# Designing a minibinder against a transcobalamin-like C-terminal domain

This site poses a mixed chemical problem: a binder has to cover exposed aromatic rings, satisfy backbone groups that would otherwise bond to water, and accommodate both acidic and basic side chains. The target was a transcobalamin-like C-terminal domain-containing protein from Aspidochirotida, and the sequence used may be only one domain of it.

Target sequence: MATEDAVVLFTLEVVDLVHGGAPVTYNDVAVKGENLYHAMCQLEAKPGSNFTFQSLLTSYGHYITVINGLSKDDANDNYWTIRIGNLDHWAPVGVDEFYPKQGDKYIFAFTHIKGEHANTVKM

Starting 71-residue minibinder: MSKEELRELLRRYARVERIEVDGEERYKIEVRGQGFVVSSFAEVIEILFIVNGLSTDPEEIESYDESDFLD

The two are predicted to dock like this:
Amino acid sequence: MATEDAVVLFTLEVVDLVHGGAPVTYNDVAVKGENLYHAMCQLEAKPGSNFTFQSLLTSYGHYITVINGLSKDDANDNYWTIRIGNLDHWAPVGVDEFYPKQGDKYIFAFTHIKGEHANTVKM
Amino acid sequence: MSKEELRELLRRYARVERIEVDGEERYKIEVRGQGFVVSSFAEVIEILFIVNGLSTDPEEIESYDESDFLD
Repeated sequence: MATEDAVVLFTLEVVDLVHGGAPVTYNDVAVKGENLYHAMCQLEAKPGSNFTFQSLLTSYGHYITVINGLSKDDANDNYWTIRIGNLDHWAPVGVDEFYPKQGDKYIFAFTHIKGEHANTVKM
Repeated sequence: MSKEELRELLRRYARVERIEVDGEERYKIEVRGQGFVVSSFAEVIEILFIVNGLSTDPEEIESYDESDFLD
């Protein structure tokens, strides 16, 4: 019987859309009743995962600055973004307000984003 | 900072949208590729400053009037 919180298994993908290369995929990432930020902390702590990240703490959640050693780049407007299922669907909230669902796929995509003239959300 | 400087910072680095969550007005800010949902314009400015590496002075942040920046 599902009592409190069931373990959720999801797929996390990390892709560098700026420099290219194959996505790095983490299958069956487990979390129990926690948000994506906590799932990332647990994945980072898991022996052998080779997943690392850094963030800035705000009163309203964490802003992800580095994944797997690749830092945001203010000079070139390259930043980590969060996608749901595929690269066309941008997450509306950050990692602290995002609760993974069983069987879903979430993508951290390193993306070139210029101001209003270079907005990549638009098709 | 001046109103002109803040307008430029918002225009270049952020997208701000008023939204309604459970009947209450909220603000969705997307800043440098990541989004947050907050309850006031002051909170929008605070996130904008933190993500851009700027100091956050509550008196300054509270001084900005939303009507000068958002349609």

All structures and binding effects described here were inferred by computation, not measured. Each mutant was made from the running best and compared with it.

## Strand 2 and the binder's loops

E30R reversed a charge on the binder's second strand, where the glutamate only grazed target W90. In this variant, the interaction with the target was predicted to be strengthened, and it became the running best. The arginine packed against W90 and formed a salt bridge with target E116. Its long, flat-ended cation probably suited a spot between an aromatic ring and an acid.

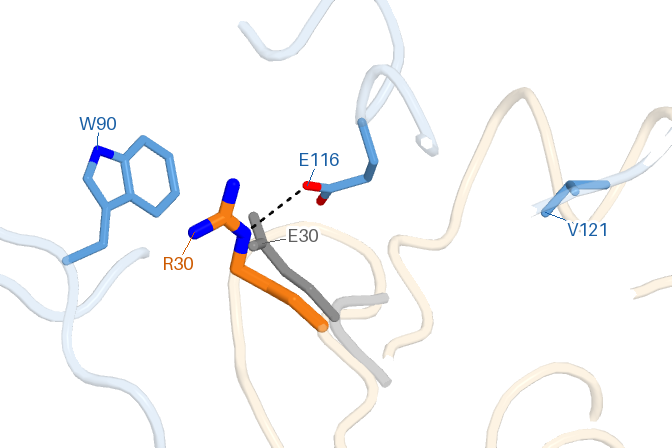
E30R near target W90, E116 and V121, with the old side chain in gray, the new one in orange and target residues in blue. Dashes in these pictures mark polar contacts in a single prediction; the text counts only contacts that most of the models share.

F69Y added a hydroxyl in the binder's tail, where F69 made a backbone-to-backbone hydrogen bond with target K122. The variant was computed to bind about as well as the running best and was not kept. Tyrosine made the same bond, which presumably depended little on the side chain.

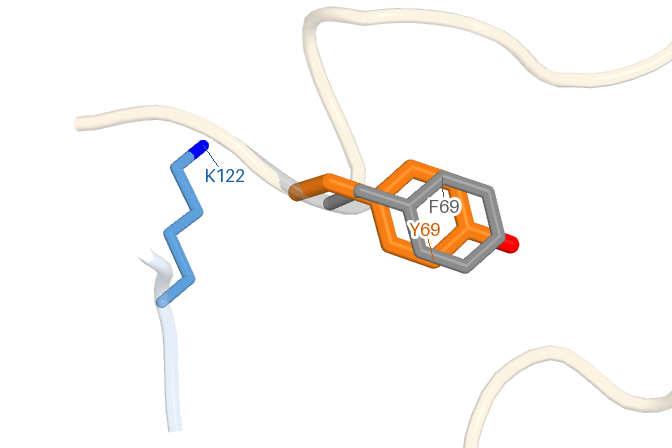
F69Y beside target K122.

G33A put a methyl group in the loop between binder strands 2 and 3, where the glycine's backbone hydrogen-bonded to target E116. The predicted outcome was a wash, so glycine stayed. Alanine held that bond and touched target Y79, suggesting room for a small group but little reward for it.

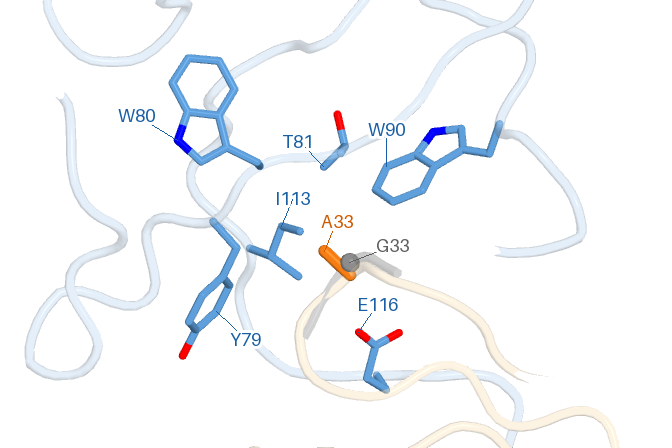
G33A among target Y79, W80, T81, W90, I113 and E116.

V31D placed an acid on strand 2, replacing a valine that lightly brushed target Y63 and E116. The modelled interaction was weakened, and the mutation was dropped. Aspartate barely reached Y63, and neighboring binder R32 lost its hydrogen bond to target Y79, although binder R11 gained contacts with target H117. Valine may have mattered mainly for holding the strand, and thus R32, in position.

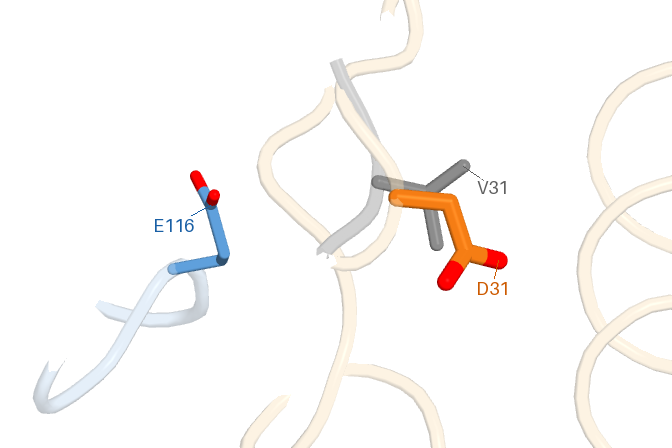
V31D with target E116.

K28R exchanged one cation for another on strand 2, where the lysine made only glancing contact with target P92. This variant was a stronger predicted binder and became the running best, now E30R+K28R. Arginine packed on P92, and binder I47 picked up contact with target T58. With the charge unchanged, the likely advantage was the broader guanidinium group lying against the proline ring.

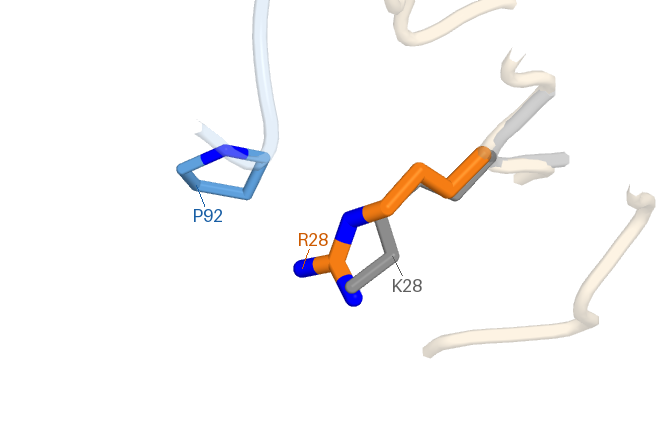
K28R beside target P92.

## The interface rim and the hairpin

A14Y introduced a large ring on binder strand 1, where alanine scarcely touched target E116 and A118. Against the running best, the computed outcome was a large loss, and alanine stayed. Tyrosine made no better contact with either residue, and binder I47 came away from target T58. These small changes did not explain the size of the drop.

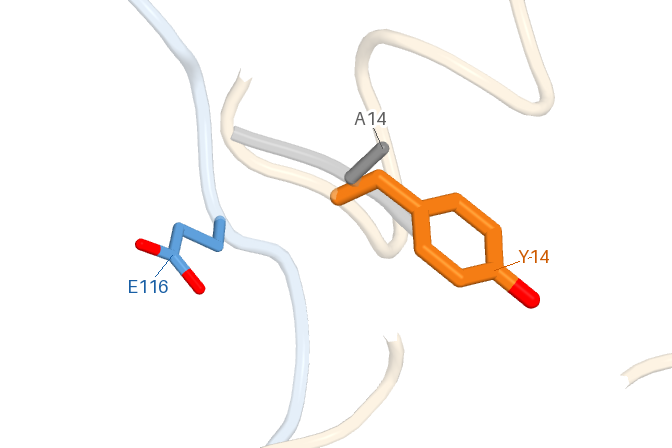
A14Y near target E116.

E43D shortened an acid on binder helix 2 that packed against target Y60. The interaction was predicted to be preserved, and the mutation was not adopted. Aspartate still packed on Y60 and also hydrogen-bonded to it, while binder S39 and E46 gained bonds to target Y60 and S59, respectively. However, binder R28 left P92, and binder R12 and R30 lost their bonds to E116, so gains and losses may have cancelled.

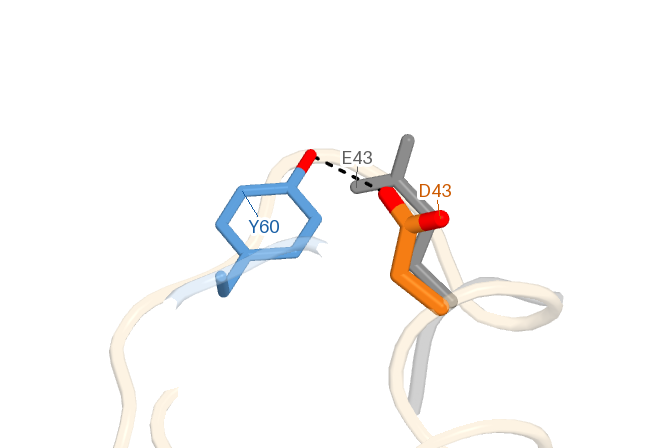
E43D beside target Y60.

Q34K put a positive charge on binder strand 3. The glutamine had packed on target Y63 and I64 and hydrogen-bonded to the backbones of target I64 and W80. The variant was expected to bind far more weakly than the running best and was discarded. No reliable bound structure emerged. An amide can both donate and accept hydrogen bonds, whereas lysine's amine only donates, so it probably could not satisfy the same backbone groups.

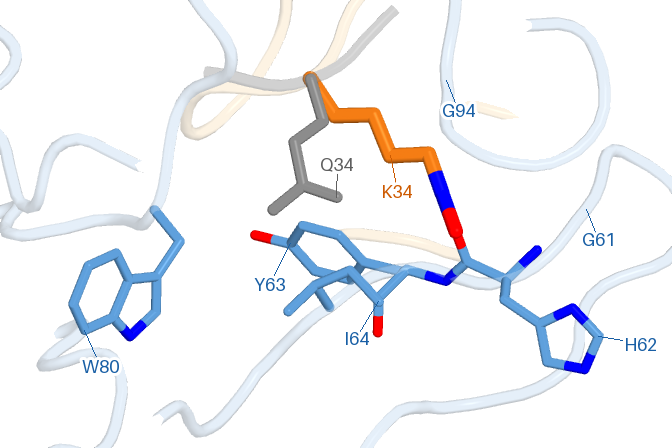
Q34K among target G61, H62, Y63, I64, W80 and G94.

R11Y changed a residue on binder helix 1 that, in the running best, lay against target V121 and M123 and bonded to the K122 backbone. The predicted result was neither gain nor loss, so arginine remained. Tyrosine packed on target H117 and M123 instead, and binder R32 replaced R12 in a salt bridge with target D77. This end of the target seemed able to accept either kind of large side chain.

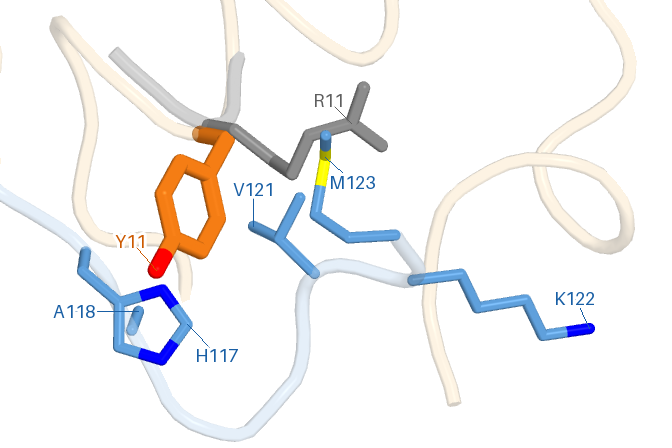
R11Y with target H117, A118, V121, K122 and M123.

V31I enlarged the strand 2 valine, with its marginal contacts to target Y63 and E116, by one carbon. In this variant the computed interaction was weakened, and valine was retained. Isoleucine touched the same residues just as faintly, so the contacts offered no explanation. Since both an acid and a larger hydrophobe had fared worse, valine's exact shape may have mattered within the binder.

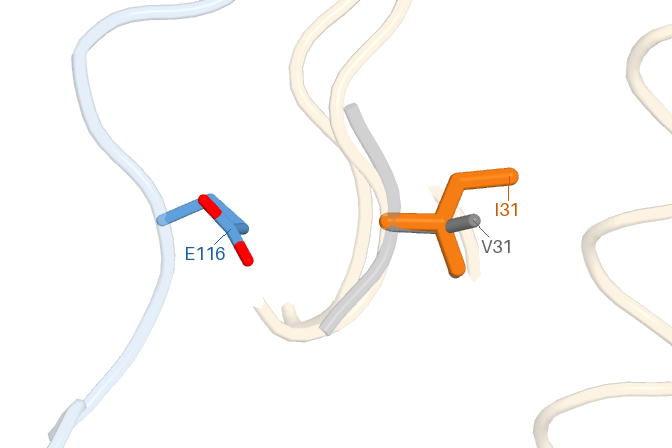
V31I with target E116.

G33Q placed a long polar side chain on the loop glycine whose backbone bonded to target E116. The variant was a much weaker predicted binder and was set aside. Glutamine pressed against target Y79, T81, I113 and E116, but the backbone bond disappeared, as did binder R30's salt bridge to E116. A space that tolerated alanine was probably too tight for glutamine, and its extra contacts may have reflected crowding.

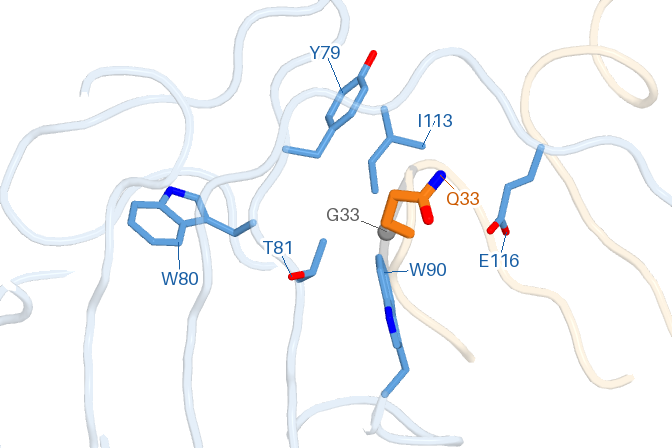
G33Q among target Y79, W80, T81, W90, I113 and E116.

## Strand 3 and the binder's tail

Q34I substituted a branched hydrophobe for the glutamine that rested on target Y63 and I64 and bonded to the I64 and W80 backbones. The modelled outcome was a heavy loss, and glutamine stayed. The complex could not be modelled with confidence. Isoleucine's side chain cannot hydrogen-bond, so together with the lysine result this pointed to a need for the amide.

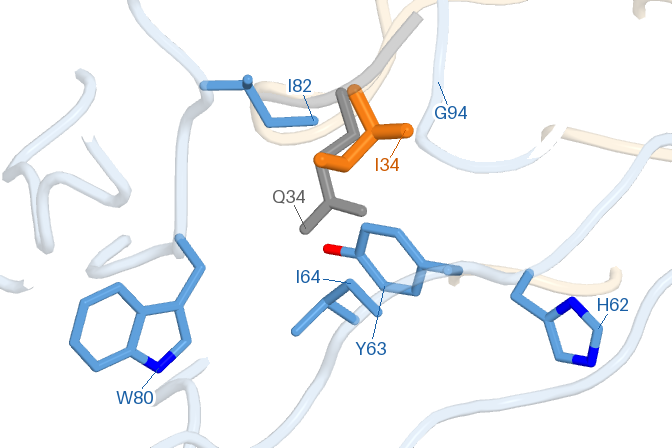
Q34I among target H62, Y63, I64, W80, I82 and G94.

F36V removed a strand 3 ring that lay across target Y60, G61, H62 and Y63. The interaction was predicted to be greatly weakened, and the mutation was rejected. There was no trustworthy binding mode to inspect, but valine was probably too short to cover this stretch. Target G61 has no side chain, which likely left room for a flat ring to lie close.

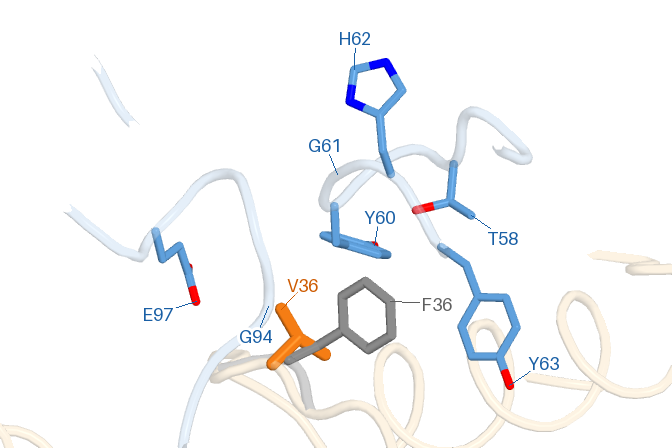
F36V near target T58, Y60, G61, H62, Y63, G94 and E97.

G35A added a methyl group to strand 3, where the glycine paired backbone to backbone with target G94. This variant was computed to bind more strongly, making E30R+K28R+G35A the running best. Alanine kept the bond and packed on target V93. Binder R28 and R30 gained bonds to the backbones of target P92 and A91, respectively, although the R30 salt bridge and some packing on target Y60 and T58 were lost. The methyl probably filled a gap and may also have steadied the strand.

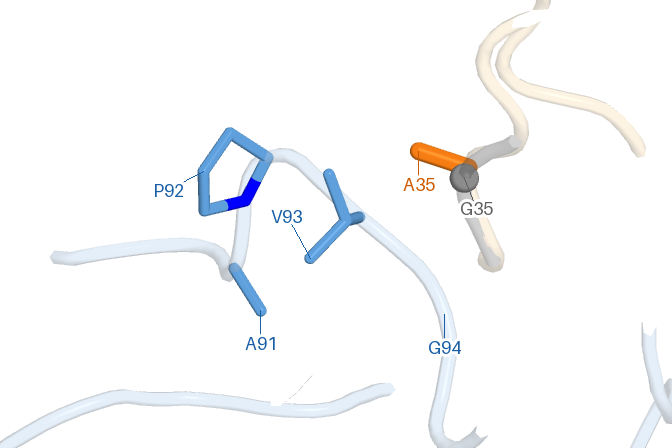
G35A beside target A91, P92, V93 and G94.

Q34K was then tested next to the new A35, where glutamine still contacted target Y63 and I64 and bonded to the I64 and W80 backbones. The predicted outcome was again a large loss, and it was not kept. As before, no dependable bound arrangement was found, suggesting that the added packing next door could not replace the amide's bonds.

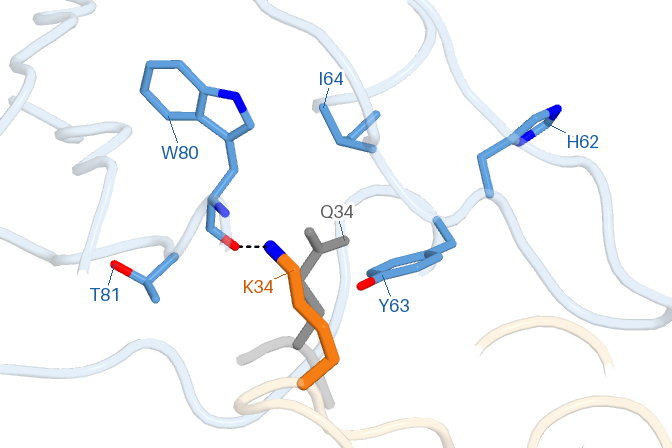
Q34K among target H62, Y63, I64, W80 and T81.

A35I enlarged the alanine that packed on target V93 and paired with the G94 backbone. The modelled interaction was preserved, so alanine remained. Isoleucine kept both contacts and also reached target P92, while binder R28 lost its packing there and R30 traded its A91 bond for the E116 salt bridge. A methyl apparently captured the available benefit, with further bulk mostly redistributing contacts.

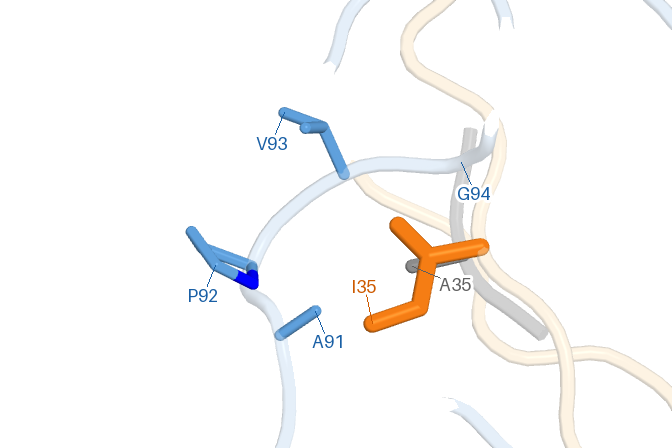
A35I beside target A91, P92, V93 and G94.

L70I moved the branch point of a binder tail residue that skimmed target T120, V121 and K122. The variant was no different from the running best in predicted binding and was not carried forward. Isoleucine only brushed T120 and K122, and binder D71 gained packing on K122. Such a loosely engaged side chain probably had little to contribute.

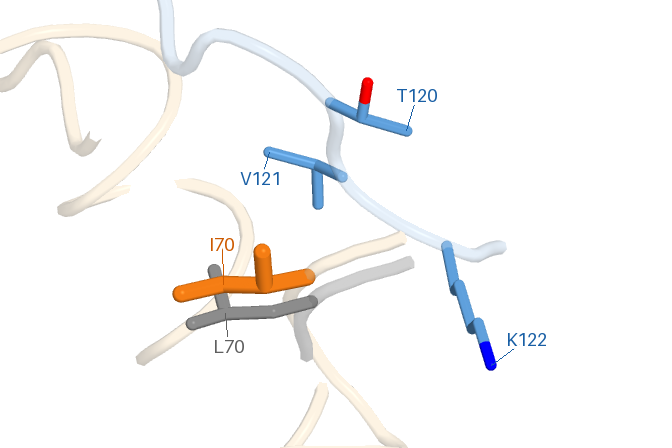
L70I near target T120, V121 and K122.

F36V was also made in the A35 background, where the ring covered target G61, H62 and Y63. The computed outcome was a large loss, and phenylalanine stayed. This time a bound model was obtained, with valine touching only target Y60. Binder E43 gained a hydrogen bond to Y60 and I47 regained T58, but these apparently could not compensate for uncovering G61 through Y63.

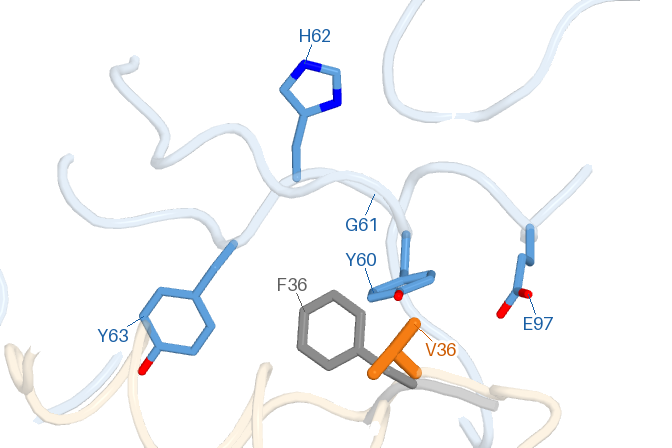
F36V near target Y60, G61, H62, Y63 and E97.

## What the target wants from a binder

The best design overall was E30R+K28R+G35A. It was predicted to bind far better than the starting sequence, with a confidently modelled interface.

Final sequence: MSKEELRELLRRYARVERIEVDGEERYRIRVRGQAFVVSSFAEVIEILFIVNGLSTDPEEIESYDESDFLD

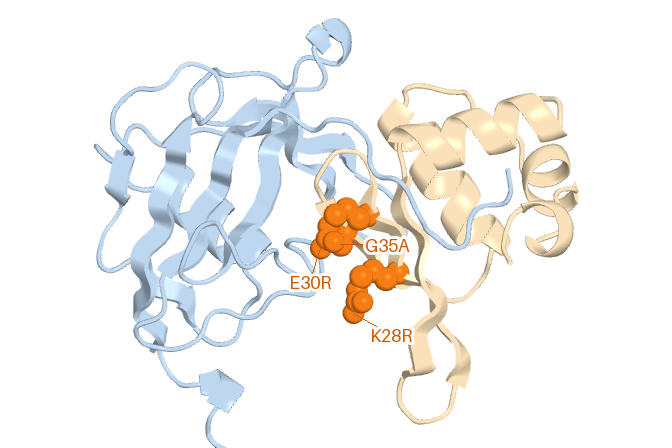
The final complex, with the target in pale blue, the binder in pale orange and the side chains that differ from the start as orange spheres.

The predictions favored an interface centered on binder strand 3: an amide at 34 for the backbones of target I64 and W80, a nonpolar side chain at 35 against V93 (alanine sufficed), and phenylalanine at 36 over G61 through Y63. On strand 2, they favored arginines at 28 and 30, lying on target P92 and W90 and bonding to nearby backbone.

Binder R32 paired with target D74 and Y79, and helix 2 covered T58, Y60 and Y63. Apart from E43D, those contacts were not directly probed. Positions 11, 43, 69 and 70 each accepted the one substitution tried, without predicted benefit.

The models argued against lysine or isoleucine at 34, valine at 36, glutamine at 33, tyrosine at 14, and either replacement tried for V31. They favored keeping 33 and 14 small, preserving the backbone hydrogen bonds at the center, and adding modest packing along target W90 through V93.